# Tuning a minibinder against a Pseudomonas viridiflava kinase

The target is a serine/threonine-protein kinase from Pseudomonas viridiflava.

Target sequence: RLLGGGGMGVVYQARDLLHELMGEPDPCIAIKVLNDDLATARDADALLYTEFALTRHLHHPHIVRSFAFAVDDECSRAFMTLELMRGVRLDRVLNENPGGLPWAQAREIATALLGALTYVHQKGVLHGDVKPENIMLTERGLRLFDFGLGQPVDGVLTGLPQLNRQHLQPWTPRYAAPEVRDGGPLTTQADVYAVARVLYEMAAGRKALTDVS

Starting binder: MKDFSEEALKALSAFFKRSMESGDEEDKELAILALVYFLKAYKGNKEVYEKLKEIAEENFSEEFIEEVEKRLKQ

Co-folded model of the target and the binder:
Amino acid sequence: RLLGGGGMGVVYQARDLLHELMGEPDPCIAIKVLNDDLATARDADALLYTEFALTRHLHHPHIVRSFAFAVDDECSRAFMTLELMRGVRLDRVLNENPGGLPWAQAREIATALLGALTYVHQKGVLHGDVKPENIMLTERGLRLFDFGLGQPVDGVLTGLPQLNRQHLQPWTPRYAAPEVRDGGPLTTQADVYAVARVLYEMAAGRKALTDVS
Amino acid sequence: MKDFSEEALKALSAFFKRSMESGDEEDKELAILALVYFLKAYKGNKEVYEKLKEIAEENFSEEFIEEVEKRLKQ
Repeated sequence: RLLGGGGMGVVYQARDLLHELMGEPDPCIAIKVLNDDLATARDADALLYTEFALTRHLHHPHIVRSFAFAVDDECSRAFMTLELMRGVRLDRVLNENPGGLPWAQAREIATALLGALTYVHQKGVLHGDVKPENIMLTERGLRLFDFGLGQPVDGVLTGLPQLNRQHLQPWTPRYAAPEVRDGGPLTTQADVYAVARVLYEMAAGRKALTDVS
Repeated sequence: MKDFSEEALKALSAFFKRSMESGDEEDKELAILALVYFLKAYKGNKEVYEKLKEIAEENFSEEFIEEVEKRLKQ
């Protein structure tokens, strides 16, 4: 069952039959595969594997859990399995609140997001695409997801595939740091810049910021 | 210059101001957490670091700044 599409990935809802047989209260999981326009490239499998490799070490209440990575033997397509998130994306909430969020809500989201990013950076991971579209508000709390543009901090993780990112626009203009838009490397400061933009939109609304130049 | 725009600094100042308006201890803690997070991230970029400190000094008490400095040393 298709749950959504975006950037480079498509997510399906599925049932984990083992979890269901063991009596798990919520046996459903999400399965992520890359978009059809990327499905035939060797880089597509490397991108998905990199996302899995970055996230398999992250265990935090505000970061999506990833479970497994595999290649389908019959179609040679890579997929990963991850926590099924039931909720609403922050971008939809911001669009419905053009003057900003009620402060109690903004405070809760900001606290969770800062904690999650502090943890991610402490683990030597860069998210690379922090934005409201990658933040899910669930009944169990906030989830930061879609590490598809993520990278390790230099020298922290090894064995990851090399990716040519120069022909991609791996960033979202509204949230991308100026140096990244100018072709510079992804850094922790780029994630921090994106967080600042999200915090501002929650506090003051999307109408208060000018368009990203 | 290109690492952190003046618009982003203004955005952070607006967020800090809202977090302090209630006088709530949870809001004060959020402001401290946020400021520590940004200062740690820009520790190696003196220009941005000093601008962040200036924003903090313009919006917060001396006691608040002392607490932020304590947490930066942790």

All structures and binding outcomes here are computed predictions, and none has been tested in the lab.

## The binder's helices and N-terminal loop

Problem: If Ser19Ala were made in the binder, would binding suffer?

Solution: No, it is predicted to hold steady. Ser19, on helix 1, rests against target Trp103. Alanine gives up that contact, and binder Leu33 slips off target Leu114, but neither loss seems to matter much. The starting design remains the current lead.

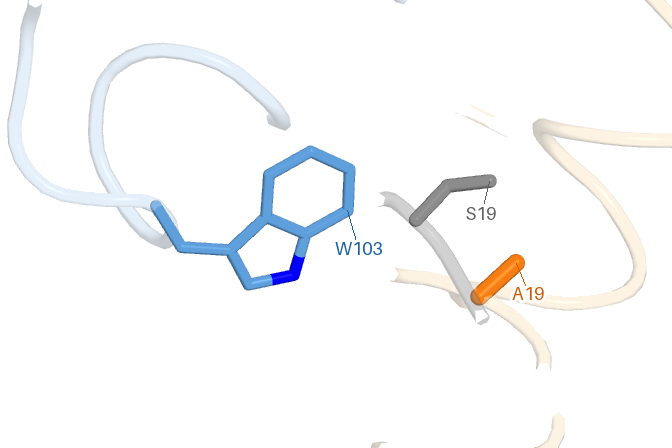
Ser19Ala beside target Trp103, with the old side chain in gray, the new one in orange and the target in blue. Throughout, dashed lines are the polar contacts of just the one model drawn; the description keeps to bonds found in a majority of the models.

Problem: What's the binding outcome of Phe38Leu?

Solution: A predicted reduction. Phe38, on helix 2, covers target Val192, Ala196 and Leu199, while the leucine variant cannot be placed reliably on the target. Leucine is also hydrophobic, so the missing ingredient may be the flat ring.

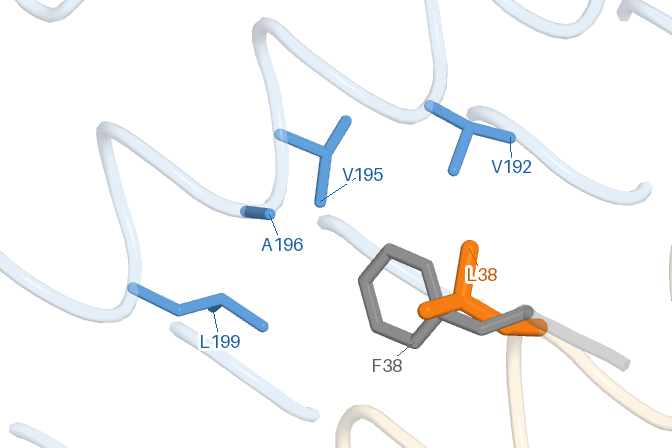
Phe38Leu with target Val192, Val195, Ala196 and Leu199.

Problem: Is this binder improved by Leu30Asn?

Solution: It appears not; predicted binding worsens. Leu30, on helix 2, nestles among target Trp103, Arg107, Ala110 and Thr111. With asparagine, no convincing bound arrangement emerges. A polar amide probably suits this largely nonpolar packing poorly.

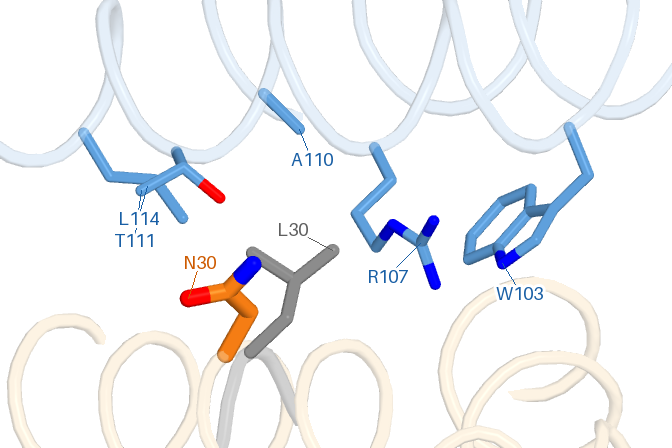
Leu30Asn laid onto the earlier pose, with target Trp103, Arg107, Ala110 and Thr111.

Problem: Does the Lys2Trp variant still hold onto the target as well as before?

Solution: Yes, about as well in the prediction. Lys2, in the N-terminal loop, has no steady partner. Tryptophan reaches target Tyr193, while binder Leu33 loses target Leu114. With no clear net gain, the mutation is left behind.

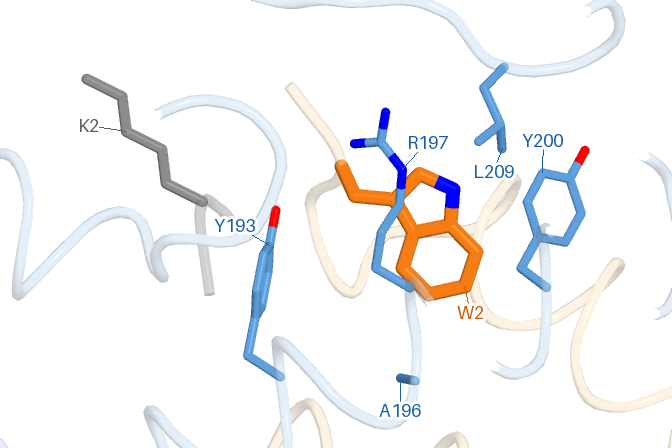
Lys2Trp near target Tyr193, Arg197 and Tyr200, with the old binder laid onto the new pose.

Problem: If Leu12Ala/Phe38Leu were made, would binding suffer?

Solution: Yes, it is expected to. Leu12, on helix 1, shares target Ala196 with binder Phe38, and shrinking both leaves the binder without a trustworthy pose. Phe38Leu is already harmful alone, so this round cannot tell us what Leu12Ala does.

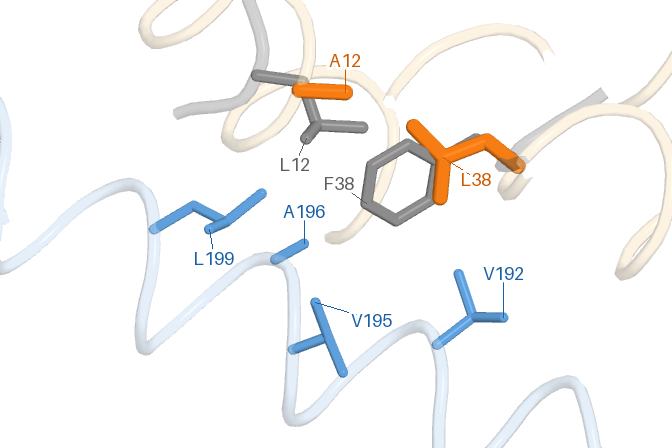
Leu12Ala/Phe38Leu with target Val192, Val195, Ala196 and Leu199.

## Target Arg107 and the helix around Ala196

Problem: What does Glu26Lys do to binding?

Solution: It brings a predicted improvement. Glu26, on helix 2, forms a salt bridge with target Arg107, whereas lysine simply lies against that arginine. Trading opposite charges for like ones would normally hurt, so the contacts do not explain the gain. This variant becomes the current lead.

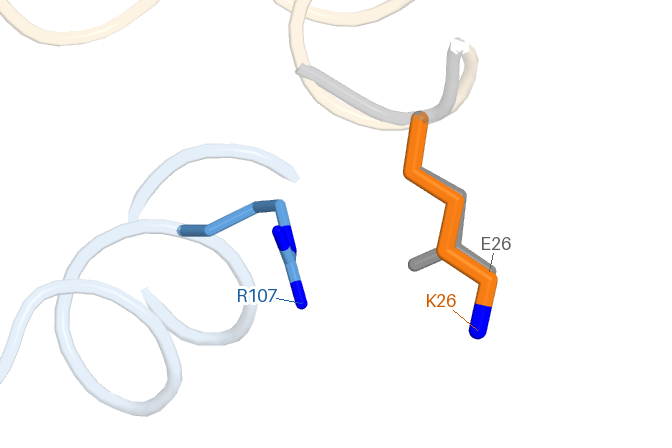
Glu26Lys beside target Arg107.

Problem: Is the current lead improved by Leu12Trp?

Solution: It appears not; modelled binding worsens. Leucine touches target Ala196, while tryptophan meets target Leu199 instead, and binder Ala8 loses target Tyr193. The bulky indole may disturb how helix 1 sits.

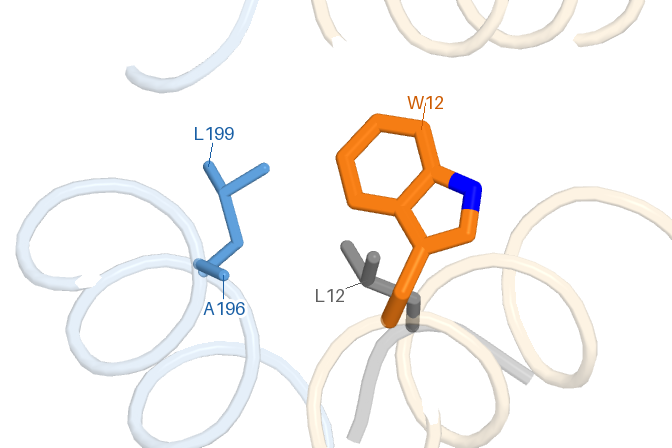
Leu12Trp with target Ala196 and Leu199.

Problem: Does the Ser5Gly/Tyr42Gln variant hold on as well as the current lead?

Solution: No, it is predicted to hold on less well. Tyr42, on helix 2, leans on target Gln189 and Val192 and hydrogen-bonds to the Gln189 backbone. Glutamine keeps only the Gln189 packing. In the loop, glycine loses Ser5's faint touch on target Tyr193.

Elsewhere, binder Phe4, Glu7 and Ala14 gain contacts, while Ala8 loses its own. Removing the tyrosine is a plausible cause of the decline, though a floppier loop could contribute.

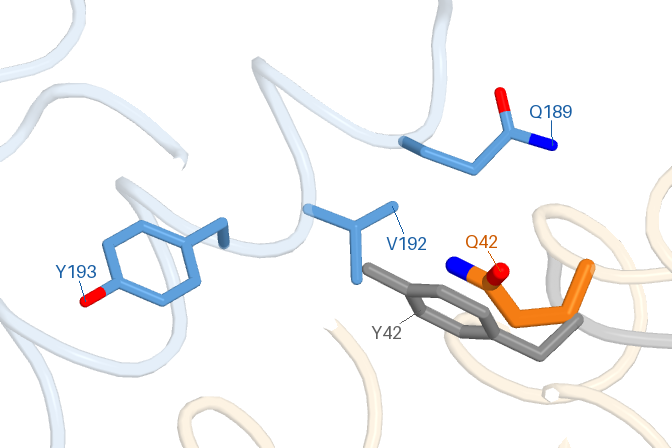
Tyr42Gln with target Gln189, Val192 and Tyr193.

Problem: Would binding suffer with Glu7Ala/Leu30Ile?

Solution: Yes, computed binding weakens. Alanine removes Glu7's light contact from helix 1 to target Arg197. Isoleucine at position 30 keeps target Arg107 and Thr111 but loses Trp103 and Ala110. Either mutation, or both, could be responsible.

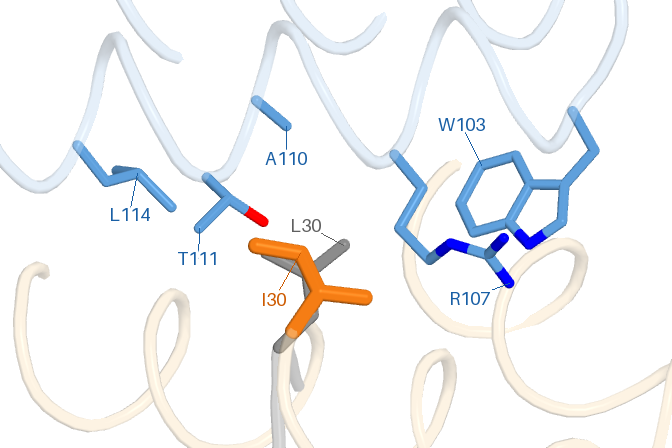
Leu30Ile with target Trp103, Arg107, Ala110 and Thr111.

## The edge near target Glu179 and Gln189

Problem: What's the binding outcome of Ala41Gly?

Solution: No meaningful shift is predicted. Ala41, on helix 2, touches target Val192 and makes a backbone hydrogen bond to target Gln189. Glycine only grazes both, and binder Ala8 loses target Tyr193. These contacts seem dispensable here, but with nothing gained, Ala41 stays.

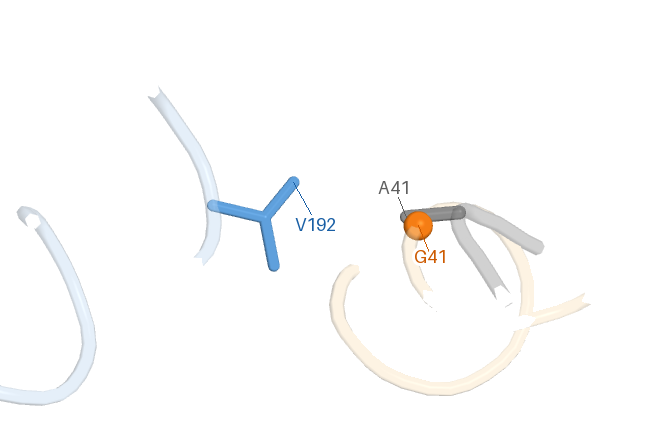
Ala41Gly beside target Val192.

Problem: Is this binder improved by Lys2Pro?

Solution: It appears not; predicted binding hardly changes. Lys2 only brushes target Glu179 in the current lead, and proline finds no steady partner, so there is probably little to lose. Lysine stays for this round.

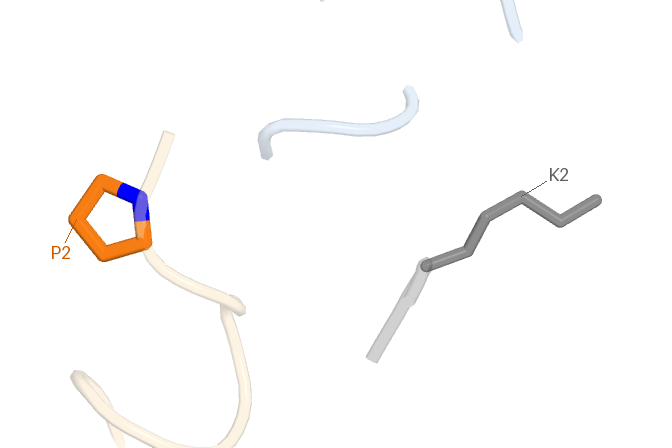
Lys2Pro, with the old binder laid onto the new pose.

## Around target Trp103 and Tyr200

Problem: Does the Asp27Leu variant still hold onto the target as well as before?

Solution: No, its predicted hold is far weaker. Asp27, on helix 2, sits against target Trp103, hydrogen-bonds to it and forms a salt bridge with target Arg107. Leucine can make neither polar interaction, which likely explains why the variant has no dependable pose.

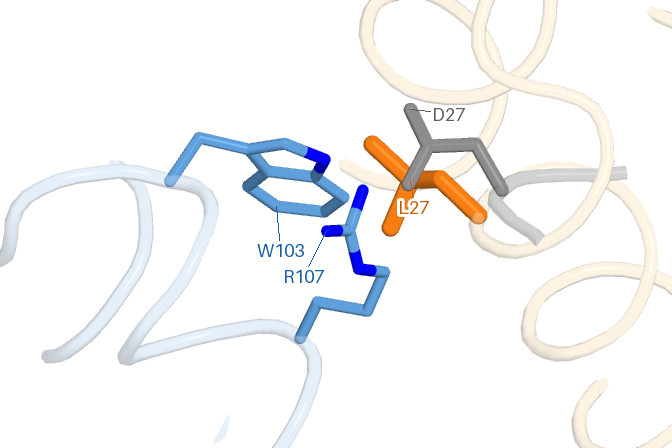
Asp27Leu laid onto the earlier pose, with target Trp103 and Arg107.

Problem: If Lys2Pro/Leu30Val were made, would binding suffer?

Solution: No, it is actually predicted to improve. Proline again gives up the brush with target Glu179. Valine keeps target Arg107, Ala110 and Thr111 but releases Trp103. Meanwhile, binder Ala14 settles onto target Tyr200, and binder Arg18 gains a hydrogen bond to the backbone of target Leu101.

Since Lys2Pro alone is neutral, valine is the likelier cause, perhaps because a smaller nonpolar side chain lets helix 1 seat better. Both mutations enter the current lead.

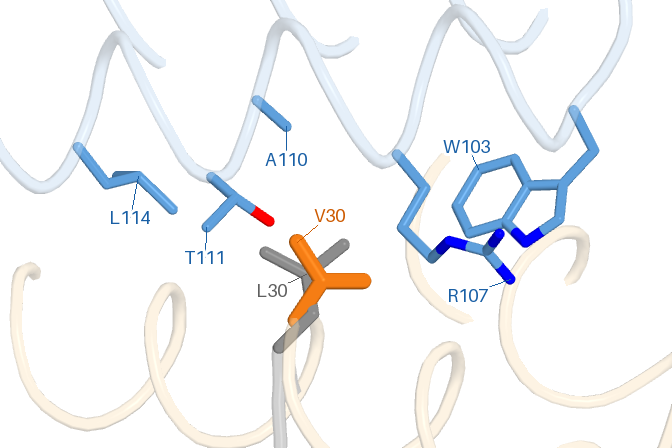
Leu30Val with target Trp103, Arg107, Ala110 and Thr111.

Problem: What's the binding outcome of Ala14Val?

Solution: A predicted improvement. Both side chains reach from helix 1 to target Tyr200, but valine probably offers the ring more nonpolar surface. Binder Asp3 also gains a backbone hydrogen bond to target Glu179, while binder Val30 loses target Thr111. Val14 is carried forward.

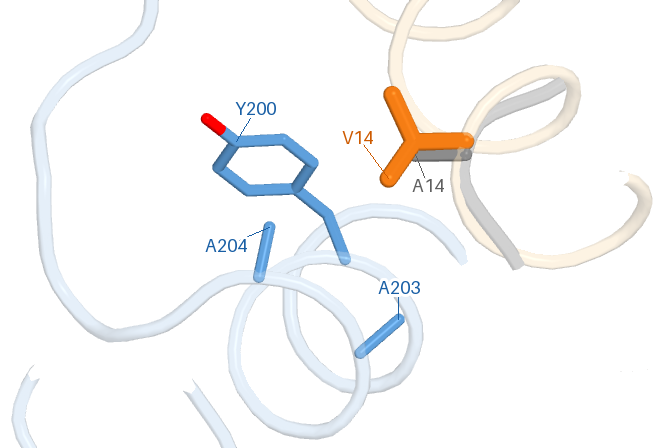
Ala14Val with target Tyr200, Ala203 and Ala204.

## The target's Val192 patch and its margins

Problem: Is the current lead improved by Tyr37Phe?

Solution: It appears not; computed binding stays about level. Either ring on helix 2 contacts target Leu114, Leu117, Val192 and Val195, and phenylalanine adds His121. Binder Val30 regains target Thr111, but binder Asp3 loses its bond to target Glu179. The hydroxyl seems optional, though Tyr37 is retained.

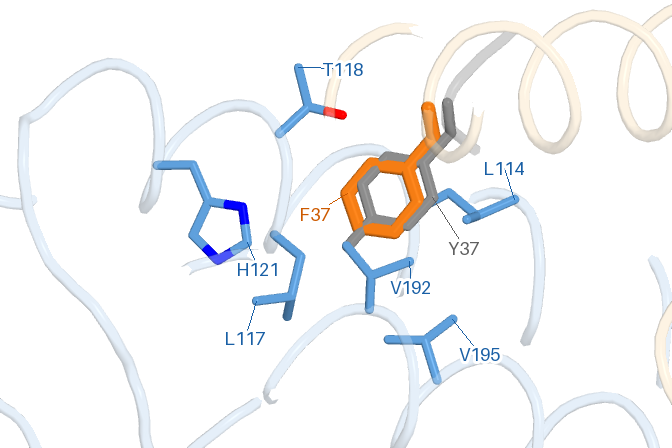
Tyr37Phe with target Leu114, Leu117, His121, Val192 and Val195.

Problem: Does the Ala11Asp/Phe38His variant hold on as well as before?

Solution: Yes, and it is predicted to do even better. On helix 1, Asp11 keeps alanine's contact with target Tyr200 and adds a salt bridge to target Arg197. His38 loses target Val195 and Leu199, but stays against Val192 and Ala196 and hydrogen-bonds to the Val192 backbone. In the loop, binder Asp3 now meets target Pro178, and binder Ser5 hydrogen-bonds to target Tyr193.

Unlike leucine, histidine preserves a flat ring at position 38, which may be why it fits. Neither mutation is tested alone, so the credit belongs to the pair, and both join the current lead.

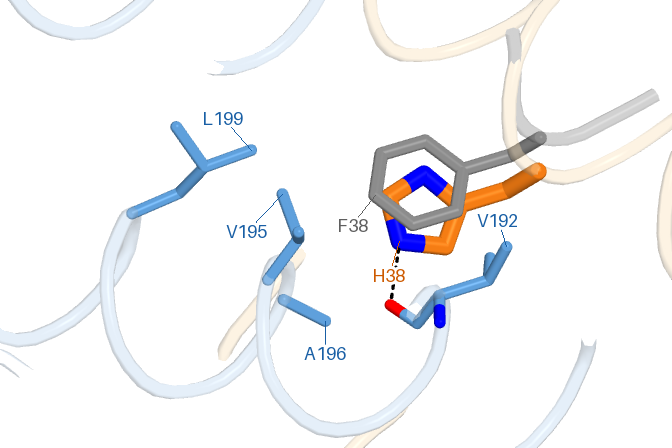
Phe38His with target Val192, Val195, Ala196 and Leu199.

Problem: Would binding suffer with Asp3Glu?

Solution: No, it is expected to hold steady. Either loop residue touches target Pro178 and makes a backbone hydrogen bond to target Glu179, which should depend little on side-chain length. Binder Glu7 picks up packing against target Arg197 without evident benefit, and Asp3 stays.

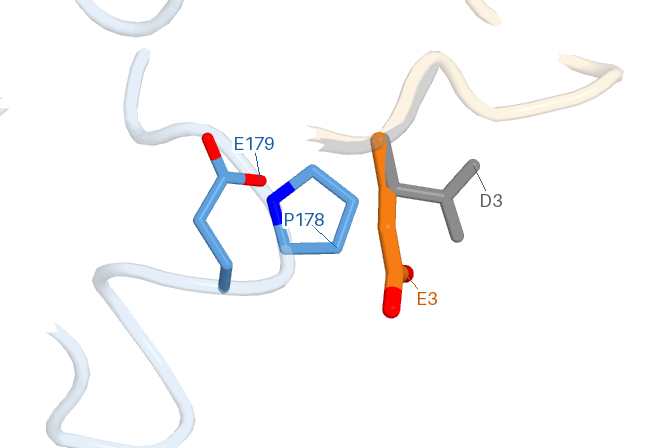
Asp3Glu with target Pro178 and Glu179.

Problem: What's the binding outcome of Leu33Gln?

Solution: No meaningful shift in the prediction. Leu33, on helix 2, only skims target Thr111 and Leu114, and glutamine does the same. The position seems peripheral enough to accept a polar side chain. The current lead is unchanged.

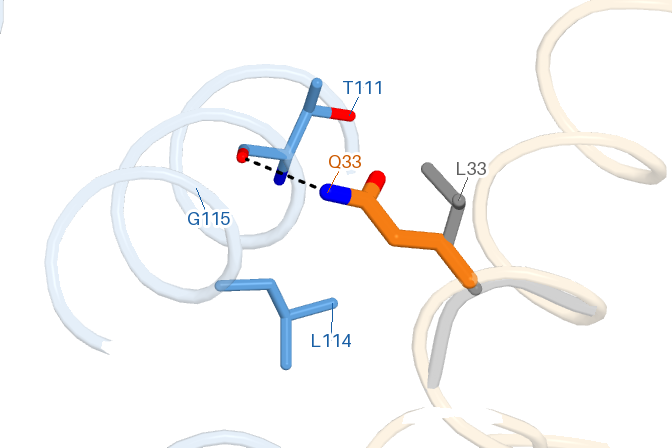
Leu33Gln with target Thr111, Leu114 and Gly115.

## The whole interface

The best design carries Lys2Pro/Ala11Asp/Ala14Val/Glu26Lys/Leu30Val/Phe38His. It is predicted to bind far better than the starting design, and its interface is modelled with confidence.

Final binder: MPDFSEEALKDLSVFFKRSMESGDEKDKEVAILALVYHLKAYKGNKEVYEKLKEIAEENFSEEFIEEVEKRLKQ

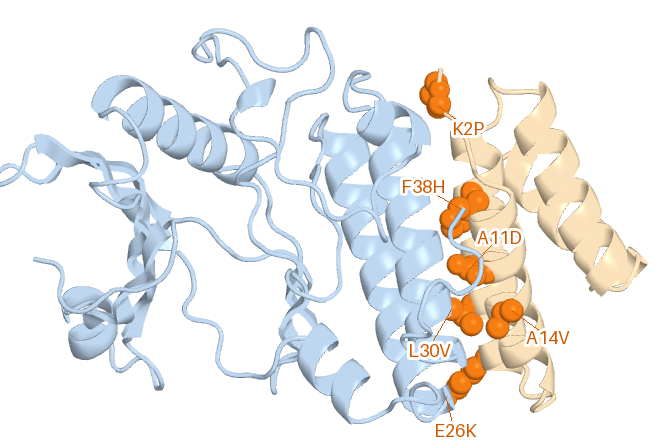
The final complex, with the target in pale blue, the binder in pale orange and the side chains that differ from the start as orange spheres.

The predictions favor a well-fitted nonpolar core bordered by specific polar contacts. The clearest preference is for aspartate at binder position 27, facing target Trp103 and Arg107. Nearby, position 30 does best with compact valine, and position 26 prefers lysine to glutamate for unclear reasons.

Along the target helix from Gln189 to Tyr200, they favor leucine at binder position 12, valine at 14 and a flat ring at 38, with His38 and Asp11 working well as a pair. Tyr42 is probably worth keeping, and position 37 accepts tyrosine or phenylalanine. Binder Phe15 and Arg18 also lie against target Trp103, though no round tests them. Positions 2, 3, 19, 33 and 41 tolerate the substitutions tried.

The predictions argue against asparagine at binder position 30, tryptophan at 12, leucine at 38 and, above all, trading the carboxylate of Asp27 for leucine.